Researcher: The target is a bacterial DUF4440 domain-containing protein: MYGDQRTIEGVFQNFKTSYLYKDTIAYGRLLSPDFVFIYRNYDKGVDASWGRDQDMISTAGLFNASQALELVWNDIIVSSGDSSLMDISRGFNLTITFNPYDIIRLQGRVNVRIRRDSTDIWRIIRWRDESNY

The starting binder is an antibody Fv: VH: DVQLQESGPSLVKPSQTLSLTCSVTGDSIANKEWSWIRKFPGNRLEYMGYVKYEEYPNYNPSLKSRISITRDTSKNQYYLDLNSVTTEDTATYYCANLSKGYWGQGTLVTVSA VL: DIVLTQSPATLSVTPGNSVSLSCRASQSVINDLHWYQQKSHESPRLLIKYTSTLASGIPSRFSGSGSGTDFTLSINSVETEDFGMYFCQQDLLSPYTFGGGTKLEIK

The two are predicted to dock like this:
């Protein structure tokens, strides 16, 4: 179920699996200490952001509030970079089941920046939400 | 080898719409950020906005509803429309892909009666 | 908006000497800080990406350093073709922004 985080696909697989099992420890291992989540403030037309601590809090809240989570990665749209730093744009589908009568389905897009450390572990340093909900 | 080239009028009257085209060769414009930047007299650069994906434009709020950036992937072109121009919009306009460092040659647009 | 403040505004240098140009961000841009050179009548030219990575084809006398809010472009042994304008630029948070520039001129 969990992949090898020394590979780029292992990062995406572990993200998926951490959502499936609602595993905040495994999710946290995907994020670098300098992680930033970026989204558009729709009312002001500018980007807003939060760091790793707030993202862990928000993700843990989602894991606790939901009965089930299923994340499916679509094919990579575009990637660029080198052996140590990659930007990857990728679509996903997320199904959030709060209860049998409250099921949310989201179709999203992300541009992630991932960085490989000196131990060859890839971690997400930037998650830019590019969804058009 | 990627090349960007701006085209459009060099003189626009106040209150009219400034319209520019960026023609891209050597790469597809799909799924990449394609930007417009302008340089004012006095060497101040302003990021105007970008388009990525069919429905993901992002505009500098200082330009609010005056700006529109659109694209045509079949022509491999993207466009700038800036409405209701004034003399303060006189600048050299560049199209660019900032992440790759690709820039057009720039086109001077003068807004004058 | 993230304001990038460059200093000094003008820097006079004799060819062969080394210089450092400063860029300070109003809030952290992590490592999403890039440096451009622009000579008269030319388009901007990317020198340094992601704080410290030399762009393709750029001489090794250029280097970048810093993190968060404080960034430096260094030119070791300035050459005559290096005179012109230098801009920092951030692309962490939209709207993306440029610094006001530093003019590097012959002393």
């Amino acid at each position: 179920m969990y992949g090898d985080q020394r590979t780029i696909e292992g990062v995406f697989q572990n993200f998926k699996t951490s959502y499936l099992y609602k595993d905040t420890i495994a999710y946290g291992r995907l994020l670098s200490p300098d992680f930033v989540f970026i989204y558009r403030n729709y009312d002001k037309g500018v980007d807003a952001s939060w760091g790793r601590d707030q993202d862990m809090i928000s993700t843990a809240g989602l894991f606790n509030a939901s009965q089930a989570l299923e994340l499916v990665w679509n094919d990579i749209i575009v990637s660029s970079g080198d052996s140590s730093l990659m930007d990857i744009s990728r679509g996903f589908n997320l199904t959030i089941t709060f209860n049998p009568y409250d099921i949310i389905r989201l179709q999203g897009r992300v541009n992630v920046r991932i960085r490989r450390d000196s131990t060859d572990i890839w971690r997400i340093i930037r998650w830019r939400d590019e969804s058009n909900y | 080898d990627v090349q960007l080239q701006e085209s459009g009028p060099s003189l626009v009257k106040p209150s009219q719409t400034l319209s520019l085209t960026c023609s891209v060769t050597g790469d597809s414009i799909a799924n990449k950020e394609w930007s417009w930047i302008r340089k004012f007299p006095g060497n101040r650069l302003e990021y105007m906005g970008y388009v990525k994906y069919e429905e993901y434009p992002n505009y500098n709020p200082s330009l609010k509803s005056r700006i529109s950036i659109t694209r045509d992937t079949s022509k491999n072109q993207y466009y700038l429309d800036l409405n209701s121009v004034t003399t303060e919009d006189t600048a050299t306009y560049y199209c660019a892909n900032l992440s790759k460092g690709y820039w057009g040659q720039g086109t001077l647009v003068t807004v004058s009666a | 908006d993230i304001v990038l403040t460059q200093s000094p505004a003008t820097l006079s240098v004799t060819p062969g000497n080394s210089v450092s140009l400063s860029c300070r961000a109003s809030q952290s841009v992590i490592n999403d800080l890039h440096w451009y050179q622009q000579k008269s009548h030319e388009s901007p030219r990317l020198l340094i990406k992601y704080t410290s990575t030399l762009a393709s084809g750029i001489p090794s006398r250029f280097s970048g350093s810093g993190s968060g809010t404080d960034f430096t472009l260094s030119i070791n042994s300035v050459e005559t073709e290096d005179f012109g304008m230098y801009f920092c630029q951030q692309d962490l948070l939209s709207p993306y922004t440029f610094g006001g520039g530093t003019k590097l001129e012959i002393k």

Where do they meet?

Modeller: Mostly on the target's strands, where Arg40, Arg109, Arg113, Arg126 and Arg128 lie among hydrophobic and acidic residues, and on the loop carrying Glu130. Binder residues are marked heavy or light and numbered sequentially along each chain. All structures and binding changes here are computed, not measured. Each trial is compared with the reference, the best design so far.

Researcher: The first trial combines heavy Tyr56 to Ser with light Ser94 to Phe. The tyrosine packs on target Glu130 and hydrogen-bonds to Asp129's backbone; the serine holds Asp47 through backbone hydrogen bonds. Does this raise binding?

Modeller: It doesn't; predicted binding is about flat, so the reference stays. Heavy Ser56 makes no lasting contact, while light Phe94 keeps the backbone bonds and adds packing on Arg40. Loss and gain may cancel.

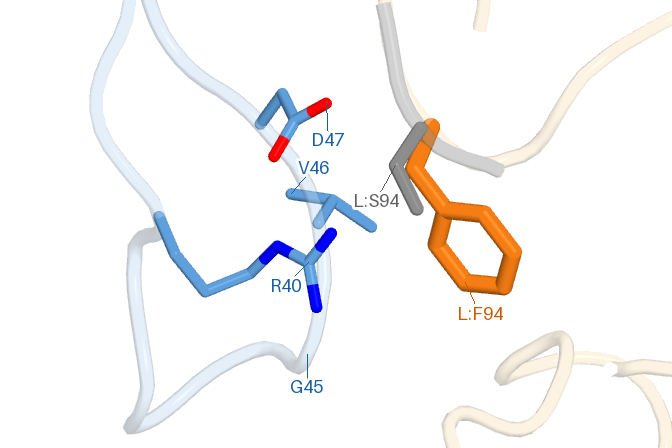
Light Ser94 to Phe near target Arg40 and Asp47, with the old side chain gray, the new orange and the target blue. The close-ups each come from a single predicted structure, whose polar contacts are dashed; the text counts only contacts that most of the models share.

Researcher: Take heavy Tyr56 to Ile with heavy Lys100 to Asn, where the lysine only grazes target Ser80. Does this variant retain less affinity?

Modeller: Yes, far less in the prediction. No reliable complex emerges, and this pair alone can't show which mutation is responsible.

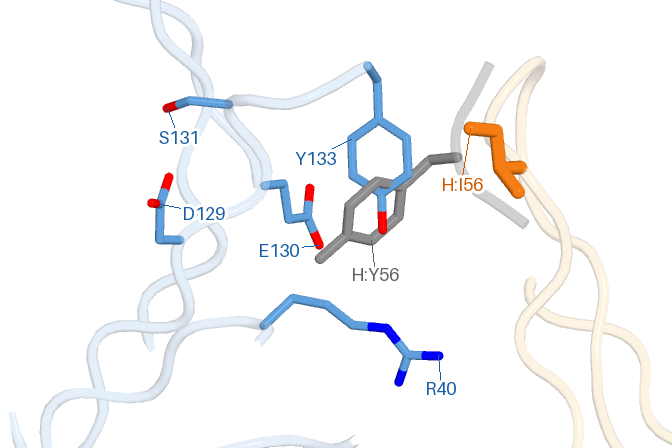
Heavy Tyr56 to Ile near target Arg40, Asp129 and Glu130.

Researcher: Light Asp32 forms salt bridges with target Arg113 and Arg126, and light Pro95 packs on Val46. Could light Asp32 to Ile with light Pro95 to Arg tighten the hold?

Modeller: No, the predicted hold is much looser, with no dependable pose. Isoleucine cannot pair with arginines, and the new arginine replaces a compact ring with a long, charged chain. Either could be costly.

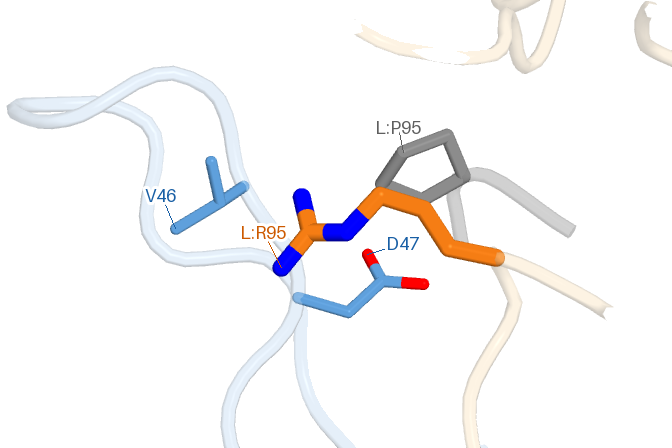
Light Pro95 to Arg near target Val46 and Asp47.

Researcher: Heavy Tyr53 packs on target Ile77, Arg109 and Glu130 and hydrogen-bonds to Ser89 and Glu130. Does heavy Tyr53 to Ile improve or worsen binding?

Modeller: It greatly worsens predicted binding, leaving the placement uncertain. Isoleucine has neither the flat ring nor the hydroxyl, so hydrophobicity alone seems insufficient here.

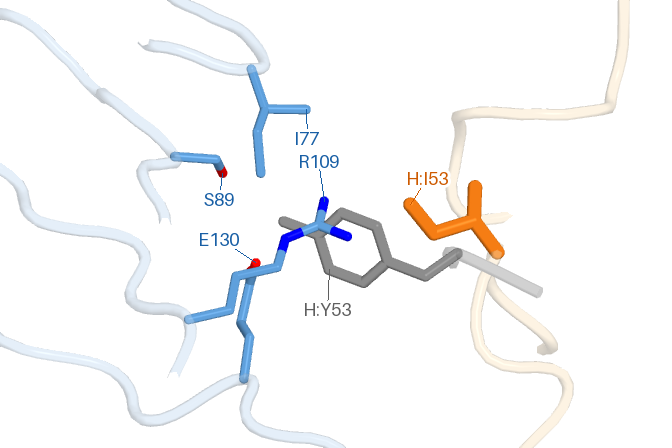
Heavy Tyr53 to Ile near target Ile77, Ser89, Arg109 and Glu130.

Researcher: Say whether heavy Tyr56 to Ile alone, replacing the contact with target Asp129 and Glu130, raises binding.

Modeller: It doesn't; predicted binding falls steeply, without a convincing pose. This mutation could therefore account for the second trial's result. Since serine is tolerated alongside light Phe94, either isoleucine's branching suits the loop poorly or that phenylalanine compensates.

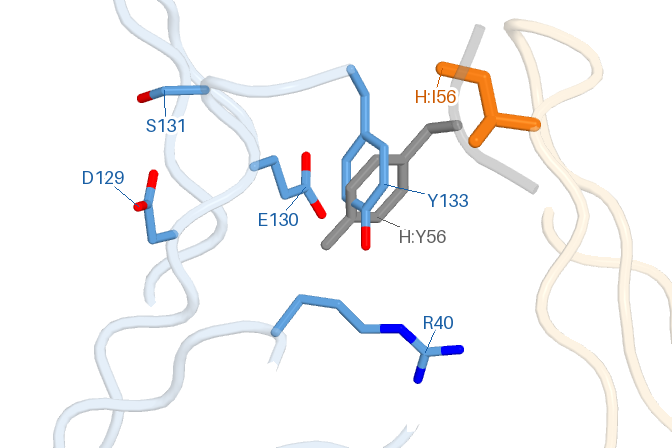
Heavy Tyr56 to Ile near target Asp129, Glu130 and Ser131.

Researcher: Heavy Lys52 forms a salt bridge with target Glu130 and hydrogen-bonds to Ser89. Does heavy Lys52 to His leave less affinity?

Modeller: Yes, much less is predicted, and the binder finds no clear position. Histidine is shorter and mostly uncharged, so it probably cannot replace the salt bridge.

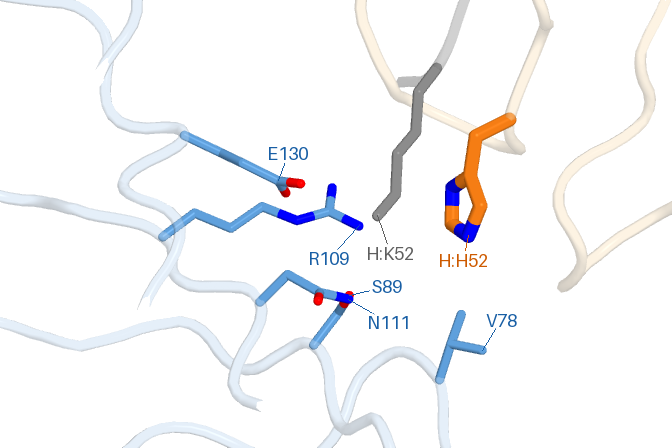
Heavy Lys52 to His near target Ser89 and Glu130.

Researcher: Could light Ser94 to Asp, where the backbone bonds to target Asp47, give a tighter hold?

Modeller: No, a far looser one is expected, with no trustworthy pose. A carboxylate beside Asp47 probably repels it and disturbs the backbone pairing.

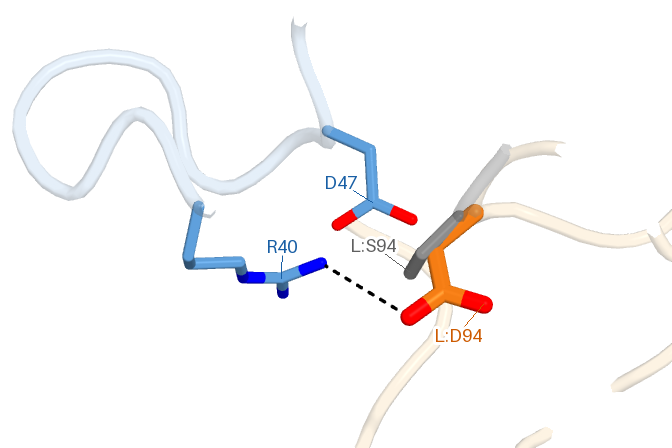
Light Ser94 to Asp near target Arg40 and Asp47.

Researcher: Consider heavy Tyr56 to Asn with heavy Asn58 to Tyr. The tyrosine lies against target Glu130, while the asparagine just brushes Arg40 and Asp47. Better or worse?

Modeller: Worse, by the prediction. Heavy Tyr58 packs on Arg40 and hydrogen-bonds to Gly45's backbone, but heavy Asn56 merely skims Asn132, and heavy Asn31 loses Ile77. The losses may outweigh the gains, though neither mutation is isolated.

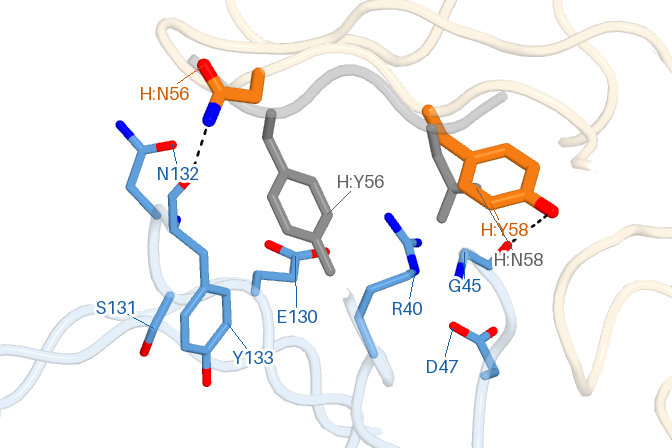
Heavy Tyr56 to Asn and heavy Asn58 to Tyr near target Arg40, Gly45, Glu130 and Asn132.

Researcher: Does light Ser94 to Ala, again at the backbone contact with target Asp47, raise binding?

Modeller: It does in the prediction, and this becomes the reference. Alanine keeps the same Asp47 contacts, so the hydroxyl appears dispensable. Heavy Tyr56 gains a hydrogen bond to Arg40 while heavy Lys52 loses one to Ser89, which doesn't clearly explain the improvement.

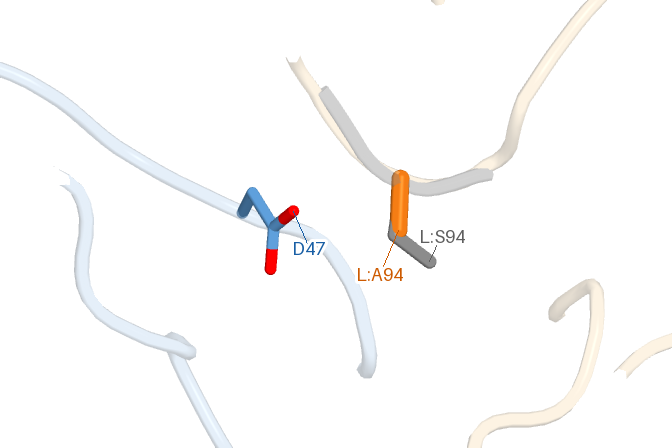
Light Ser94 to Ala beside target Asp47.

Researcher: Light Tyr50 packs on target Leu85 and Arg113. Does the light Tyr50 to Glu variant retain less affinity?

Modeller: No, it is predicted to hold more, and it is carried forward with light Ala94. The glutamate forms a salt bridge with Arg113, which plausibly repays the lost packing.

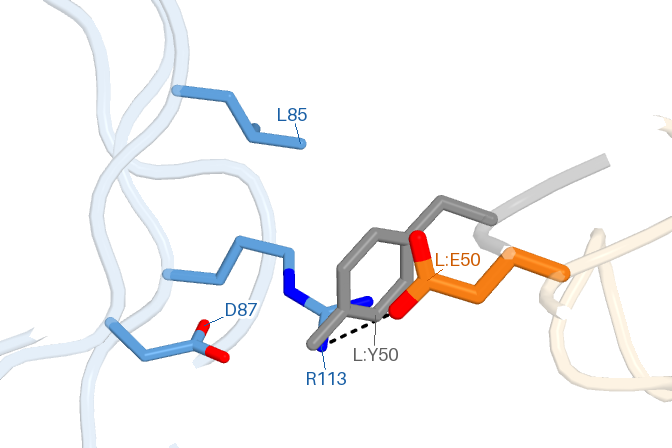
Light Tyr50 to Glu near target Leu85, Asp87 and Arg113.

Researcher: Heavy Glu55 and heavy Pro57 make backbone hydrogen bonds to target Asn132 and Arg40, respectively. Could heavy Glu55 to Asp with heavy Pro57 to Tyr tighten the hold?

Modeller: Yes, the modelled hold is tighter, and both join the reference. The backbone bonds persist, and the shorter acid packs on Asn132 and forms a salt bridge with Arg109. Heavy Tyr50 and heavy Tyr56 gain hydrogen bonds to Arg40, and heavy Asn58 to Gly45. The loop may sit better, but the credit can't be divided.

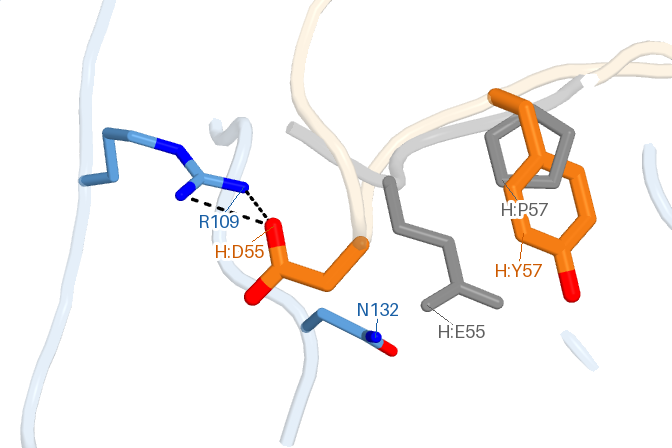
Heavy Glu55 to Asp and heavy Pro57 to Tyr, with target Arg109 and Asn132.

Researcher: Light Glu50 pairs with target Arg113 but lies near acidic Asp87, and light Ala94 holds Asp47. Does restoring light Glu50 to Tyr and light Ala94 to Ser improve or worsen binding?

Modeller: It worsens predicted binding, so the reference stands. The tyrosine trades the salt bridge for packing on Leu85 and Arg113, the serine keeps the Asp47 contacts, and three heavy-chain hydrogen bonds disappear. Either reversal could contribute.

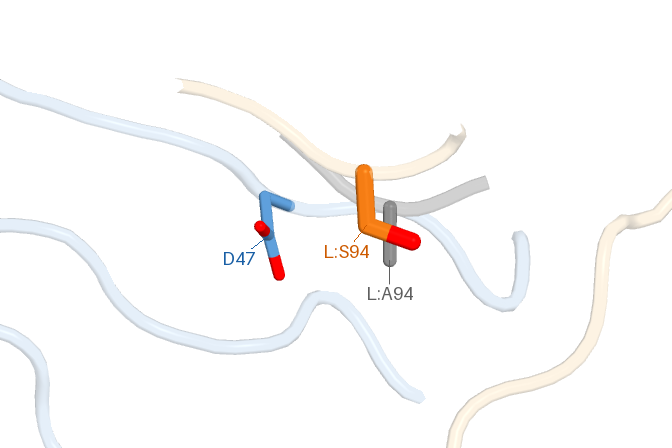
Light Ala94 to Ser beside target Asp47.

Researcher: Light Pro95 rests on target Val46. Say whether light Pro95 to Asp raises binding.

Modeller: It doesn't; the prediction drops sharply and the pose becomes unreliable. Proline probably both covers Val46 and shapes the loop that pairs with Asp47. A flexible, charged residue would do neither well, which also fits the earlier arginine variant.

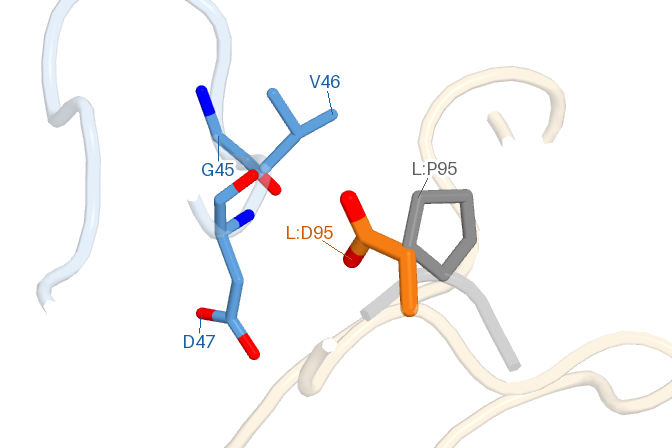
Light Pro95 to Asp, laid onto the reference's pose, near target Gly45, Val46 and Asp47.

Researcher: Heavy Tyr50 hydrogen-bonds to target Arg40, while heavy Asn58 packs on Arg40 and bonds to Gly45's backbone. Does heavy Tyr50 to Gly with heavy Asn58 to Tyr leave less affinity?

Modeller: Yes, less is predicted. Heavy Tyr58 only repeats the asparagine's contacts, the glycine makes no stable contact, and heavy Asp55 loses its salt bridge to Arg109. Removing the ring may unsettle the loop, although heavy Tyr58 appears in both this and an earlier weaker variant.

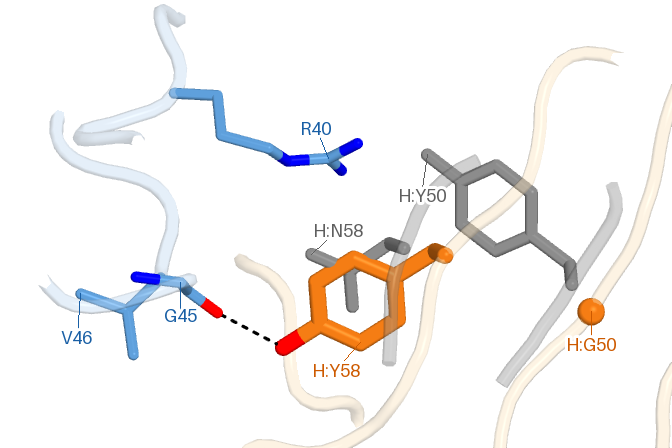
Heavy Asn58 to Tyr and heavy Tyr50 to Gly near target Arg40, Gly45 and Val46.

Researcher: Light Ile30 packs on target Val36, and light Glu50 still sits between Arg113 and Asp87. Could light Ile30 to Val with light Glu50 to Tyr give a tighter hold?

Modeller: Yes, a tighter hold is predicted, making this the reference. Light Val30 packs on Arg126, and light Asn31 gains a hydrogen bond to it. The tyrosine packs on Leu85 and Arg113, hydrogen-bonds to Arg113, and removes the charge near Asp87. Since earlier comparisons favor glutamate, the tyrosine's value may depend on its neighbors, or the valine may supply the gain.

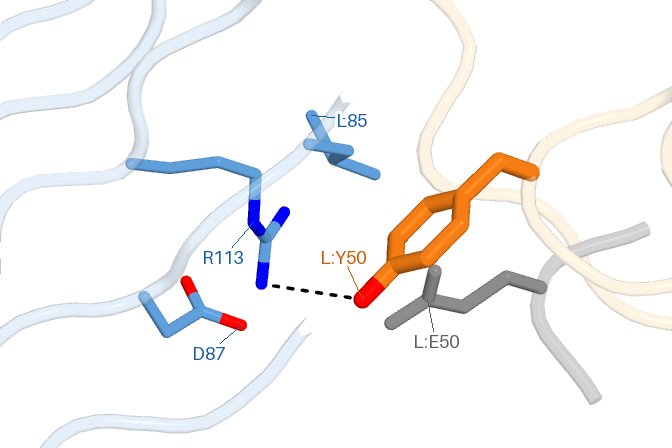
Light Glu50 to Tyr near target Leu85, Asp87 and Arg113.

Researcher: Light Tyr96 makes only glancing contact with target Arg128. Does light Tyr96 to Arg improve or worsen binding?

Modeller: It worsens predicted binding greatly. The arginine finds no steady partner, and heavy Tyr50, Tyr56 and Asn58 lose contacts with Arg40. Positive charge near Arg128 may be repelled, or the ring may support the pairing of the two chains.

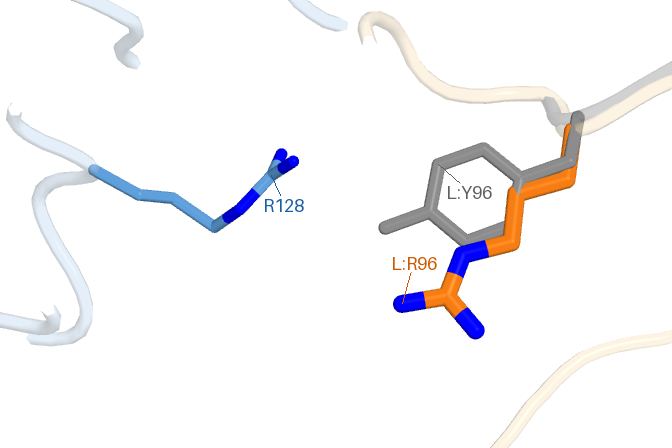
Light Tyr96 to Arg beside target Arg128.

Researcher: Which design comes out best?

Modeller: The one carrying heavy Glu55 to Asp, heavy Pro57 to Tyr, light Ile30 to Val and light Ser94 to Ala. It is predicted to bind far better than the start, with a confidently modelled interface: VH: DVQLQESGPSLVKPSQTLSLTCSVTGDSIANKEWSWIRKFPGNRLEYMGYVKYEDYYNYNPSLKSRISITRDTSKNQYYLDLNSVTTEDTATYYCANLSKGYWGQGTLVTVSA VL: DIVLTQSPATLSVTPGNSVSLSCRASQSVVNDLHWYQQKSHESPRLLIKYTSTLASGIPSRFSGSGSGTDFTLSINSVETEDFGMYFCQQDLLAPYTFGGGTKLEIK

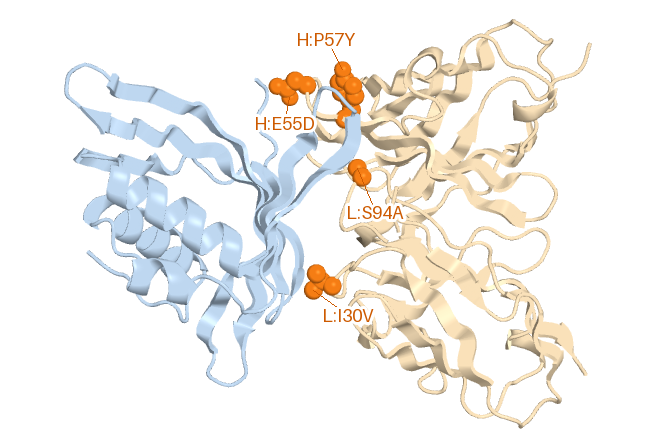
The whole final complex, with the target pale blue, the binder pale orange and the changed side chains as orange spheres.

Researcher: What does this target want from a binder?

Modeller: The predictions favor matched charges supported by tyrosines. Around target Glu130 and Arg109, they favor heavy Lys52, Tyr53 and Asp55. Around Arg40, they favor heavy Tyr50, Tyr56 and Asn58, with the backbone of heavy Tyr57.

Target Arg113 and Arg126 appear to suit acidic light Asp32 and compact light Val30, while light position 50 takes tyrosine or glutamate depending on context. The backbones of light Asp91 and Leu92 hold Arg128. Small, neutral light Ala94 suits Asp47, and light Pro95 suits Val46.

The predictions disfavor isoleucine at heavy 53 or 56, histidine at heavy 52, aspartate at light 94 or 95, and arginine at light 96.